A glutamate, the third of four in a row, sits on an acidic loop of the cysteine peptidase family C39 domain-containing protein from Enterococcus faecalis. This protein is the target, and the binder is an antibody Fv. Every structure and outcome here comes from computer prediction rather than measurement.

Target: MIKRPHVMQDSIQDCGVACIEMICKFYNINIDRRYIQEETGYGMIGISLKAMEKFFSKVDANPEIVNISKINRLNKENREMINNSLPAIVFLEEEEIINHFVVIWHIGKKRILVSDPTHTKKEWINNKQFEKRAISYLFVADCKIKLDK

Starting design: VH: DVQLQESGPSLVKPSQTLSLTCSVTGDSVAKGLWSWIRKFPGNRLEYMGYVYYNGGIYYNPSLKSRISITRDTSKNQYYLDLNSVTTEDTATYYCANLNRNYWGQGTLVTVSA VL: DIVLTQSPATLSVTPGNSVSLSCRASQSVYAILHWYQQKSHESPRLLIKAADRLASGIPSRFSGSGSGTDFTLSINSVETEDFGMYFCQQQFELPWTFGGGTKLEIK

Predicted complex (target, then binder):
């Protein structure tokens, strides 16, 4: 198991695909990026949150999308509960891009460890800065994707 | 200090093409996603479509092949063409960038013989 | 298309009282639901983003709640400037759609 793998996107629109790839690598599932693109209907605006949810549902990963609007105000117990369910994919609001996604690996007291596919590596992001952009969190149970590639 | 301003005819005859211009100042149409939205009499709002910075476009299927949205980055403008209009196309037309929360003031277009 | 149903269609209120406006989606839009105010002869004004996030420059008497299919806009202690139309809007699935609106008027 690669601990918290980071995947960069190949193009400006493919951050959601890269996020799916990161989740699959975390669970030791070898997946072809082209397969993800085909199954999600990837196009000029990337993939939608709906398409991502459908992808994980199709592969029995039991996706659950939630809103965590006050991530910097979580008590210790709630923070630990969420951390036990990570990694998660987060849908971000952006001014210039629609359908932007990142993976979060850990929620600390003041910072969150984030893999943004537009960046070369994982980064710690301030909790308050992150929550301003974060719209929805997609959790997966245990990724049991059967890929023969 | 961003402004969006719609311009074009206020009266269009049935079967003609409705053509509107959105002039943008204070930001660039070469970035982001730029939309057209209309409000019918009776306060019903309809999302018409967008042009995206990478050349991507979206048109509401309710408008089928009647709609075209284009842009001219050198003039910092983007455009709406709606073909074969009927009286049902009478509405106030807005240009907008929803993610940046920019709206034009709106322009009423009446389709009447 | 995702249909957003707003109720009531009209809400009459005396200034100083509090109100709640409802928006129901025909399928889950999770938290990707926004609220706008539109006064006569003005463009829409964003009030609430992503179900419960107050937009920049909006008074704190406005608040939003809900997720999935049921959403509420609340106005605590309505002021005379608050009268007008209120719309919910989803951006979960294209075409993005608006509710039919609630007219807030003086009682």
């Amino acid at each position: 198991m690669i601990k918290r793998p980071h995947v960069m996107q190949d193009s400006i629109q493919d951050c959601g695909v890269a996020c799916i790839e990161m989740i699959c690598k975390f669970y030791n599932i070898n997946i072809d990026r082209r397969y993800i693109q085909e199954e999600t209907g990837y196009g000029m605006i990337g993939i939608s949150l709906k398409a991502m949810e459908k992808f994980f549902s199709k592969v029995d990963a039991n996706p659950e999308i939630v809103n965590i609007s006050k991530i910097n105000r979580l008590n210790k117990e709630n923070r630990e509960m969420i951390n036990n369910s990570l990694p998660a994919i987060v849908f971000l609001e952006e001014e210039e891009i629609i359908n932007h996604f990142v993976v979060i690996w850990h929620i600390g007291k003041k910072r969150i460890l984030v893999s943004d596919p537009t960046h070369t590596k994982k980064e710690w992001i301030n909790n308050k800065q992150f929550e301003k952009r974060a719209i929805s969190y997609l959790f997966v149970a245990d990724c049991k994707i059967k890929l023969d590639k | 200090d961003v402004q969006l301003q719609e311009s074009g005819p206020s009266l269009v005859k049935p079967s003609q093409t409705l053509s509107l211009t959105c002039s943008v100042t204070g930001d660039s149409v070469a970035k982001g996603l730029w939309s057209w939205i209309r409000k019918f009499p009776g306060n019903r709002l309809e999302y018409m479509g967008y042009v995206y910075y990478n050349g991507g476009i979206y048109y509401n299927p309710s408008l089928k092949s009647r709609i075209s949205i284009t842009r001219d980055t050198s003039k910092n403008q983007y455009y709406l063409d709606l073909n074969s209009v009927t009286t049902e196309d009478t509405a106030t037309y807005y240009c907008a960038n929803l993610n940046r929360n920019y709206w034009g003031q709106g322009t009423l277009v009446t389709v009447s013989a | 298309d995702i249909v957003l149903t707003q109720s009531p269609a009209t809400l009459s209120v005396t200034p100083g009282n509090s109100v709640s406006l409802s928006c129901r989606a025909s399928q889950s839009v999770y938290a990707i639901l926004h609220w706008y105010q539109q006064k006569s002869h003005e463009s829409p004004r964003l009030l609430i983003k992503a179900a419960d996030r107050l937009a920049s420059g909006i008074p704190s008497r406005f608040s939003g709640s809900g997720s999935g299919t049921d959403f509420t806009l609340s106005i605590n202690s309505v002021e005379t400037e608050d009268f007008g139309m209120y719309f919910c809007q989803q951006q979960f699935e294209l075409p993005w759609t608006f509710g039919g609106g609630t007219k807030l008027e003086i009682k």

Numbering runs sequentially along each chain. Binder residues are marked VH or VL, and unmarked residues belong to the target.

## Candidate 1

Problem: I'm deciding whether to order VH Y53->I. Is it predicted to bind better or worse than the starting design?

Solution: Better, and it becomes the running best. Isoleucine lies against I12, as this CDR-H2 tyrosine does in the start. VH K31 comes to rest on E96, which loses its hydrogen bond with VH G32 and its salt bridge with VH R100. These shifts do not clearly explain the gain.

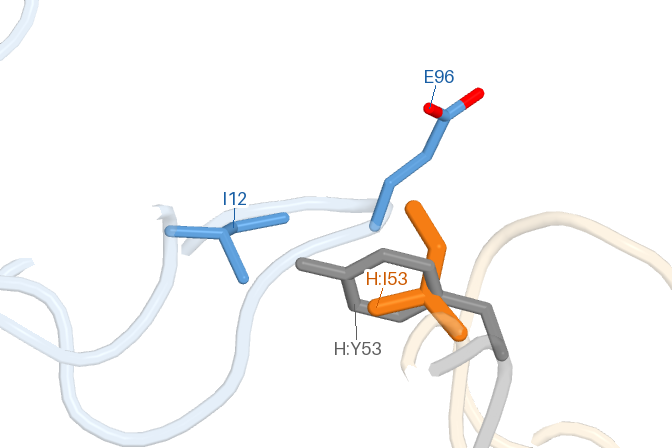
VH Y53->I near I12 and E96, with the old side chain gray, the new one orange and target residues blue. The close-ups each come from a single predicted structure, whose polar contacts are dashed; a bond that most other predictions lack is treated as absent in the text.

## Candidate 2

Problem: Do VH Y52->D and VH N99->S together leave predicted binding unchanged?

Solution: No, it falls sharply. In the running best, VH Y52 in CDR-H2 nestles among I45, I97 and I98 and hydrogen-bonds to the I98 backbone. VH N99 in CDR-H3 bonds to the E94 backbone and touches E95. Shorter side chains may miss these partners, but the variant cannot be placed reliably, and neither change can be singled out.

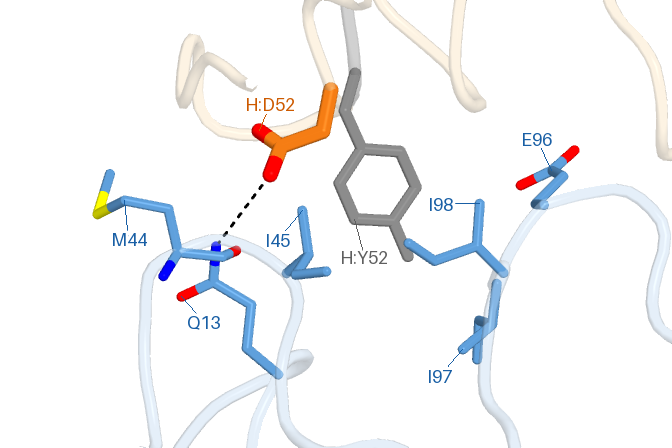
VH Y52->D with I45, I97 and I98.

## Candidate 3

Problem: Does VL Y30->F outperform the running best in predicted binding?

Solution: No, it underperforms. This CDR-L1 tyrosine rests against E53 and I65 and hydrogen-bonds to E53. Phenylalanine keeps the ring but lacks the hydroxyl, so that bond probably matters, although the variant's position on the target is uncertain.

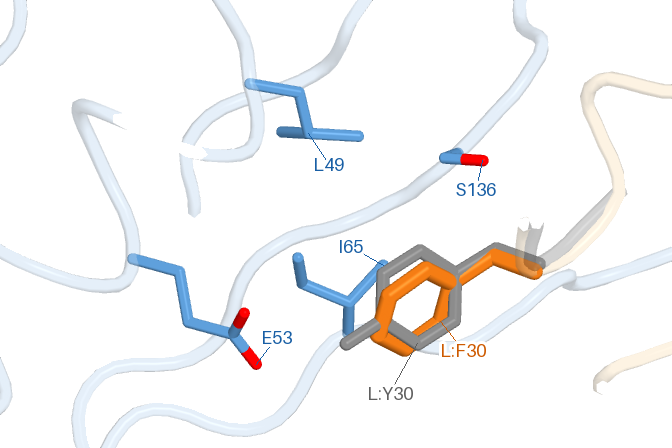
VL Y30->F with E53 and I65.

## Candidate 4

Problem: Does VL R53->Q reduce predicted affinity?

Solution: Yes, greatly. This CDR-L2 arginine hydrogen-bonds to the backbone of E131, K132 and A134. Glutamine can donate hydrogen bonds too, but it is shorter and neutral, and probably cannot span the same carbonyls. No dependable complex emerges.

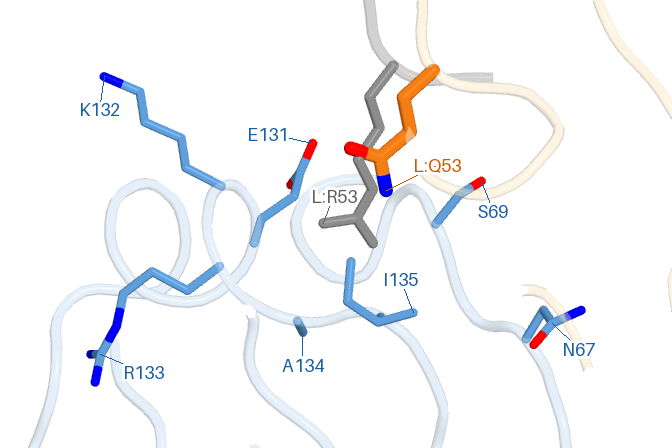
VL R53->Q with E131, K132 and A134.

## Candidate 5

Problem: What is the expected binding outcome of VL R53->L?

Solution: Probably much diminished binding. Leucine's side chain offers no hydrogen bonds to the backbone around E131, and the model finds no convincing arrangement. Hydrophobic bulk seems a poor substitute for arginine's polar tip.

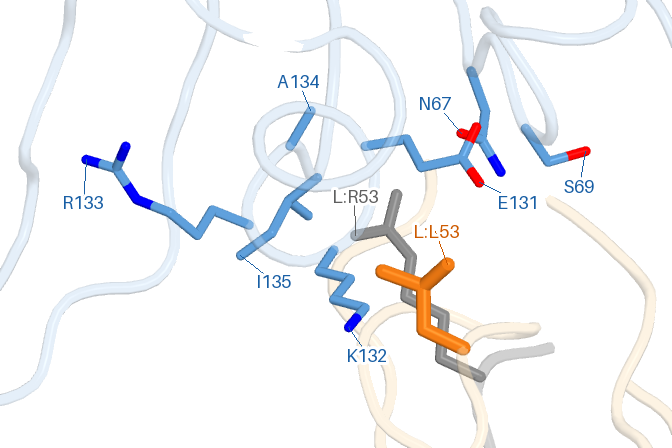
VL R53->L with E131, K132 and A134.

## Candidate 6

Problem: Is the predicted effect of VL R53->V on affinity positive, negative or null?

Solution: Strongly negative. Valine is short and nonpolar, and the binder's placement is again unresolved. Together, the replacements suggest that this stretch of target backbone needs both the reach and the hydrogen-bond donors of arginine.

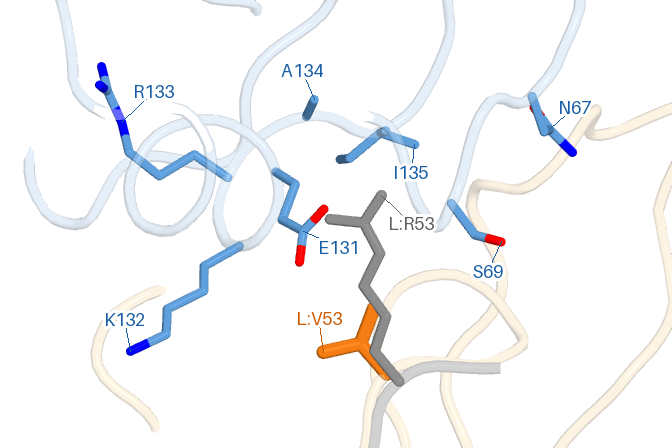
VL R53->V with E131, K132 and A134.

## Candidate 7

Problem: Suppose I order VH N99->Y. Should I expect better or worse binding than the running best?

Solution: Much worse. Asparagine's compact amide bonds to the E94 backbone while lying beside E95. A large ring probably cannot reproduce that geometry, though there is no trustworthy structure to confirm it.

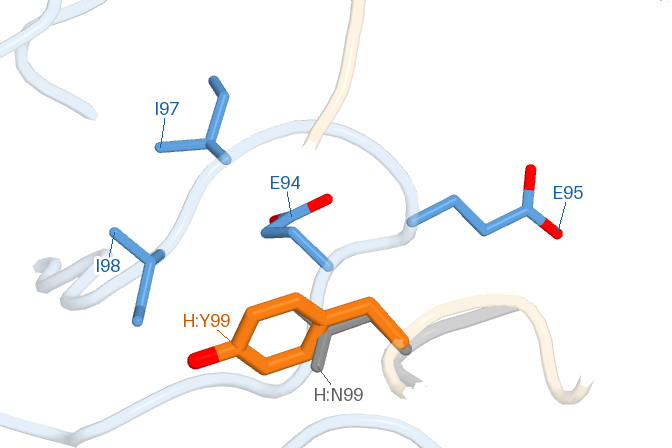
VH N99->Y laid onto the earlier design's pose, with E94 and E95.

## Candidate 8

Problem: Does VL K49->F leave computed binding unchanged?

Solution: No, it drops steeply. This framework lysine lies along E93 and forms a salt bridge with it. Phenylalanine would leave that acid without its positive partner, a plausible reason why the model cannot settle on a complex.

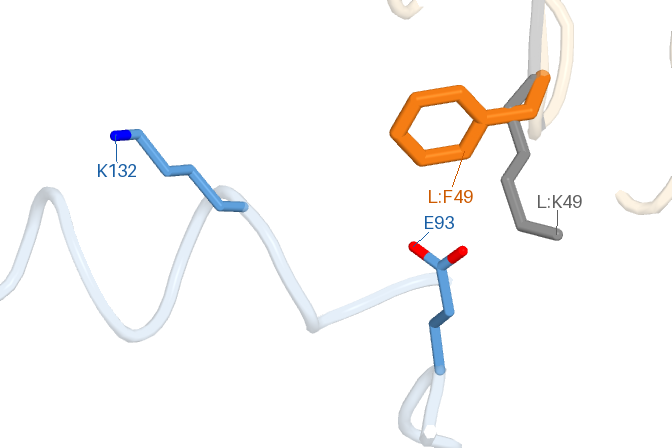
VL K49->F laid onto the earlier design's pose, with E93 and K132.

## Candidate 9

Problem: Is VH N99->G predicted to outperform the running best?

Solution: No, it falls far short, with no reliable docking. Glycine removes the side chain facing E94 and E95 and may loosen CDR-H3. Since both a larger and a smaller residue fare badly, asparagine's particular fit seems to count.

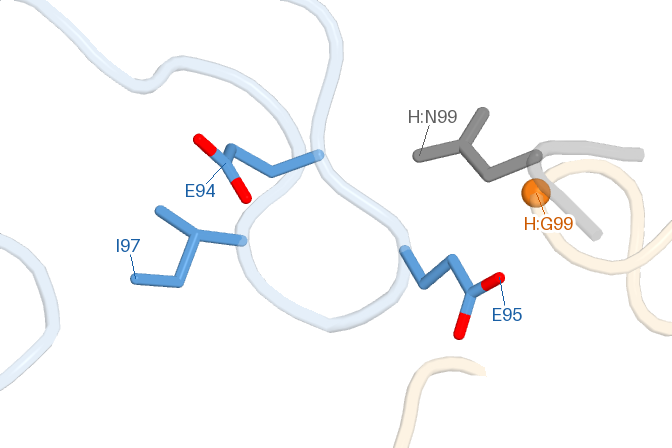
VH N99->G with E94 and E95.

## Candidate 10

Problem: Do VH Y52->F and VH R100->A together reduce predicted affinity?

Solution: Yes, by a wide margin. The first change removes the hydroxyl that presumably bonds to the I98 backbone. The second removes the CDR-H3 arginine that forms a salt bridge with E95. The resulting structure is uncertain, and either loss, or both, could be responsible.

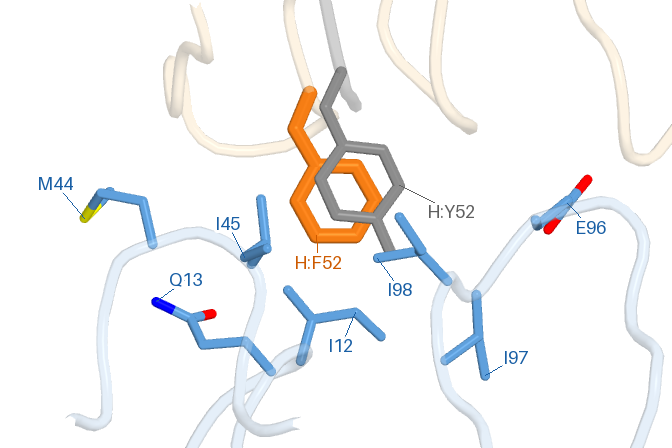
VH Y52->F with I45, I97 and I98.

## Candidate 11

Problem: What binding outcome is expected from VH K31->R with VH G32->A?

Solution: Probably improved binding, and both changes join the running best. In CDR-H1, the lysine touches E96 without a salt bridge, and the glycine only grazes it. Arginine now forms that bridge, while alanine sits against the same glutamate. Charge pairing and a closer fit may both help, but their shares are unknown.

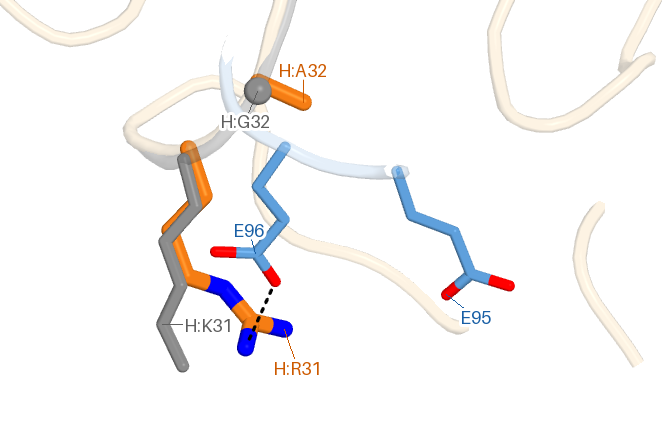
VH K31->R and VH G32->A with E95 and E96.

## Candidate 12

Problem: Is the computed effect of VL F92->E on affinity positive, negative or null?

Solution: Strongly positive, making this the running best. The CDR-L3 phenylalanine leans on L49 and K50, whereas glutamate hydrogen-bonds to S48 and the K50 backbone. A helix begins here, and its exposed backbone amides probably suit a carboxylate. Elsewhere, VL Y30 gains contact with L49 and K50, VH N54 bonds to Q13, and VH Y52 loses touch with I97.

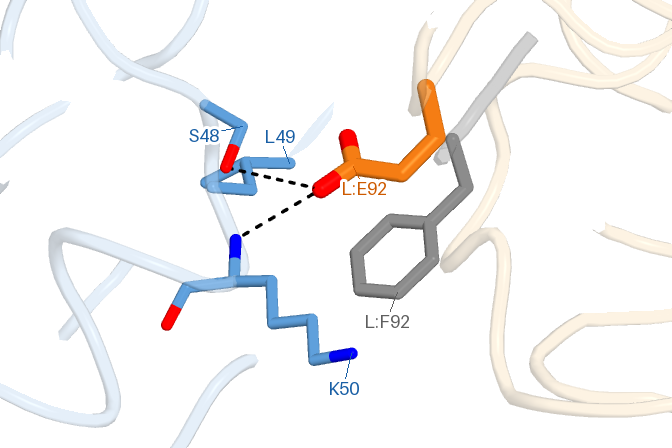
VL F92->E with S48, L49 and K50.

## Candidate 13

Problem: I'm considering ordering VH R100->V with VL L94->E. Is predicted binding better or worse than the running best?

Solution: Neither, it's about the same, so the pair is not kept. Valine still touches E95 but gives up arginine's salt bridges, which by now reach both E95 and E96. In CDR-L3, glutamate only brushes I45, where leucine sits snugly. New contacts may compensate: VH Y50 meets M44, VH Y52 regains I97, and VH N99 bonds to the E95 backbone.

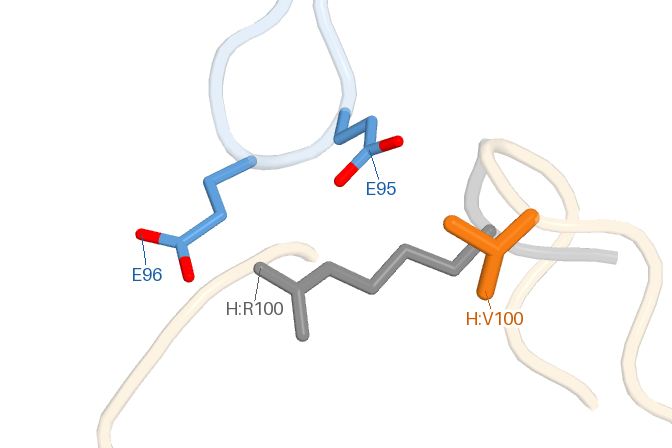
VH R100->V with E95 and E96.

## Candidate 14

Problem: Does VL Q27->E leave predicted binding unchanged?

Solution: Yes, essentially, and the running best stays. The CDR-L1 glutamine hardly reaches K50, while glutamate forms a salt bridge with it. However, VL W96 loses contact with I98. The bridge may also add little because VL E93 already pairs with that lysine.

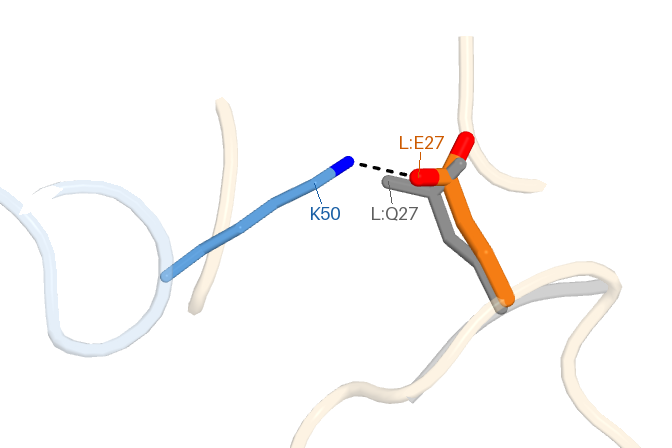
VL Q27->E with K50.

## Candidate 15

Problem: Does VH Y50->L outperform the running best in modelled binding?

Solution: No, it underperforms badly. This CDR-H2 tyrosine presses against I45. Leucine loses that contact and only skims I98, and VH R31 no longer rests on E96. Hydrophobicity alone seems insufficient without the ring's reach and shape.

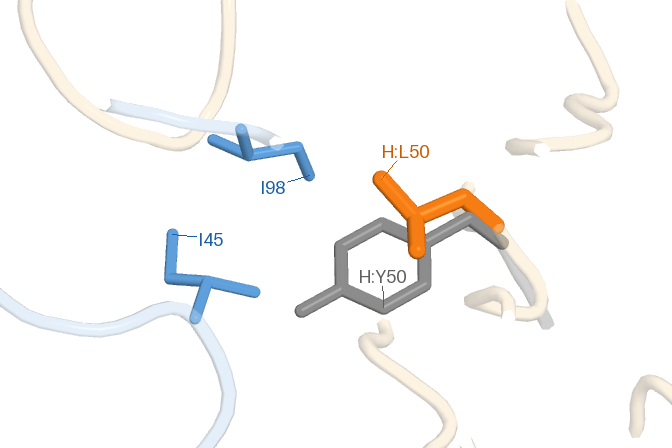
VH Y50->L with I45 and I98.

## Candidate 16

Problem: Do VH N97->R and VL Y30->D together reduce predicted affinity?

Solution: Yes, severely, and no credible complex results. VH N97 in CDR-H3 makes only marginal contact with E95, and arginine might crowd the loop. VL Y30 covers L49, K50 and I65 and bonds to E53, whereas aspartate would remove the ring and bring like charges together. Either change could explain the drop.

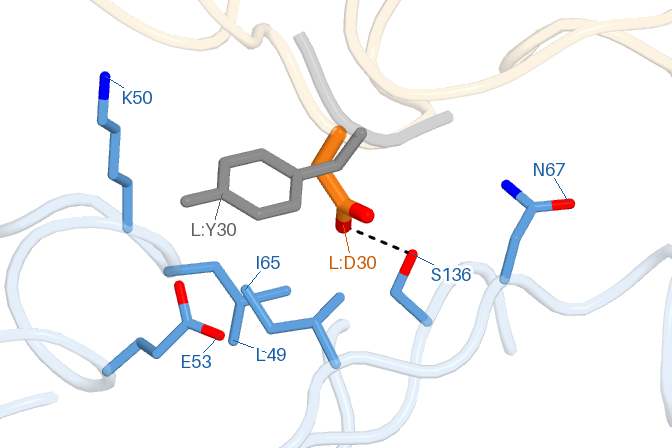
VL Y30->D with L49, K50, E53 and I65.

## What the target wants

The overall best is candidate 12, carrying VH K31->R, VH G32->A, VH Y53->I and VL F92->E. It is predicted to bind far better than the start, with a confidently modelled interface.

Final design: VH: DVQLQESGPSLVKPSQTLSLTCSVTGDSVARALWSWIRKFPGNRLEYMGYVYINGGIYYNPSLKSRISITRDTSKNQYYLDLNSVTTEDTATYYCANLNRNYWGQGTLVTVSA VL: DIVLTQSPATLSVTPGNSVSLSCRASQSVYAILHWYQQKSHESPRLLIKAADRLASGIPSRFSGSGSGTDFTLSINSVETEDFGMYFCQQQEELPWTFGGGTKLEIK

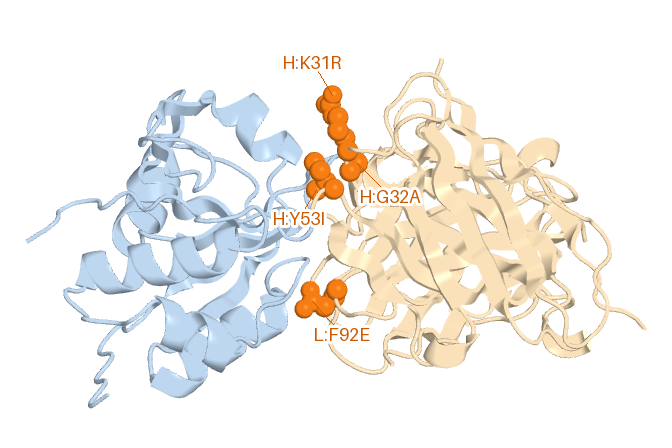
The whole final complex, with the target pale blue, the binder pale orange and side chains that differ from the start as orange spheres.

Along the acidic loop, the predictions favor lysine at VL 49 facing E93, asparagine at VH 99 beside E94, and the VH R31 and VH A32 pair against E96. VH R100 also pairs with this loop, though valine is tolerated there alongside VL L94->E.

Hydrogen bonds to the target's backbone appear especially valuable. The predictions favor arginine at VL 53 for E131, K132 and A134, and glutamate at VL 92 for the helix start at S48 to K50.

They also favor tyrosine at VL 30 for E53 and at VH 50 for I45, with isoleucine at VH 53. Tyrosine at VH 52, against I45 and I98, looks worth keeping, although it is only ever changed in pairs.

The changes to avoid, on these predictions, are those that shorten VL R53, neutralize VL K49, resize VH N99, strip the hydroxyl from VL Y30 or trade the ring of VH Y50 for leucine. An extra salt bridge to K50 brings no evident gain.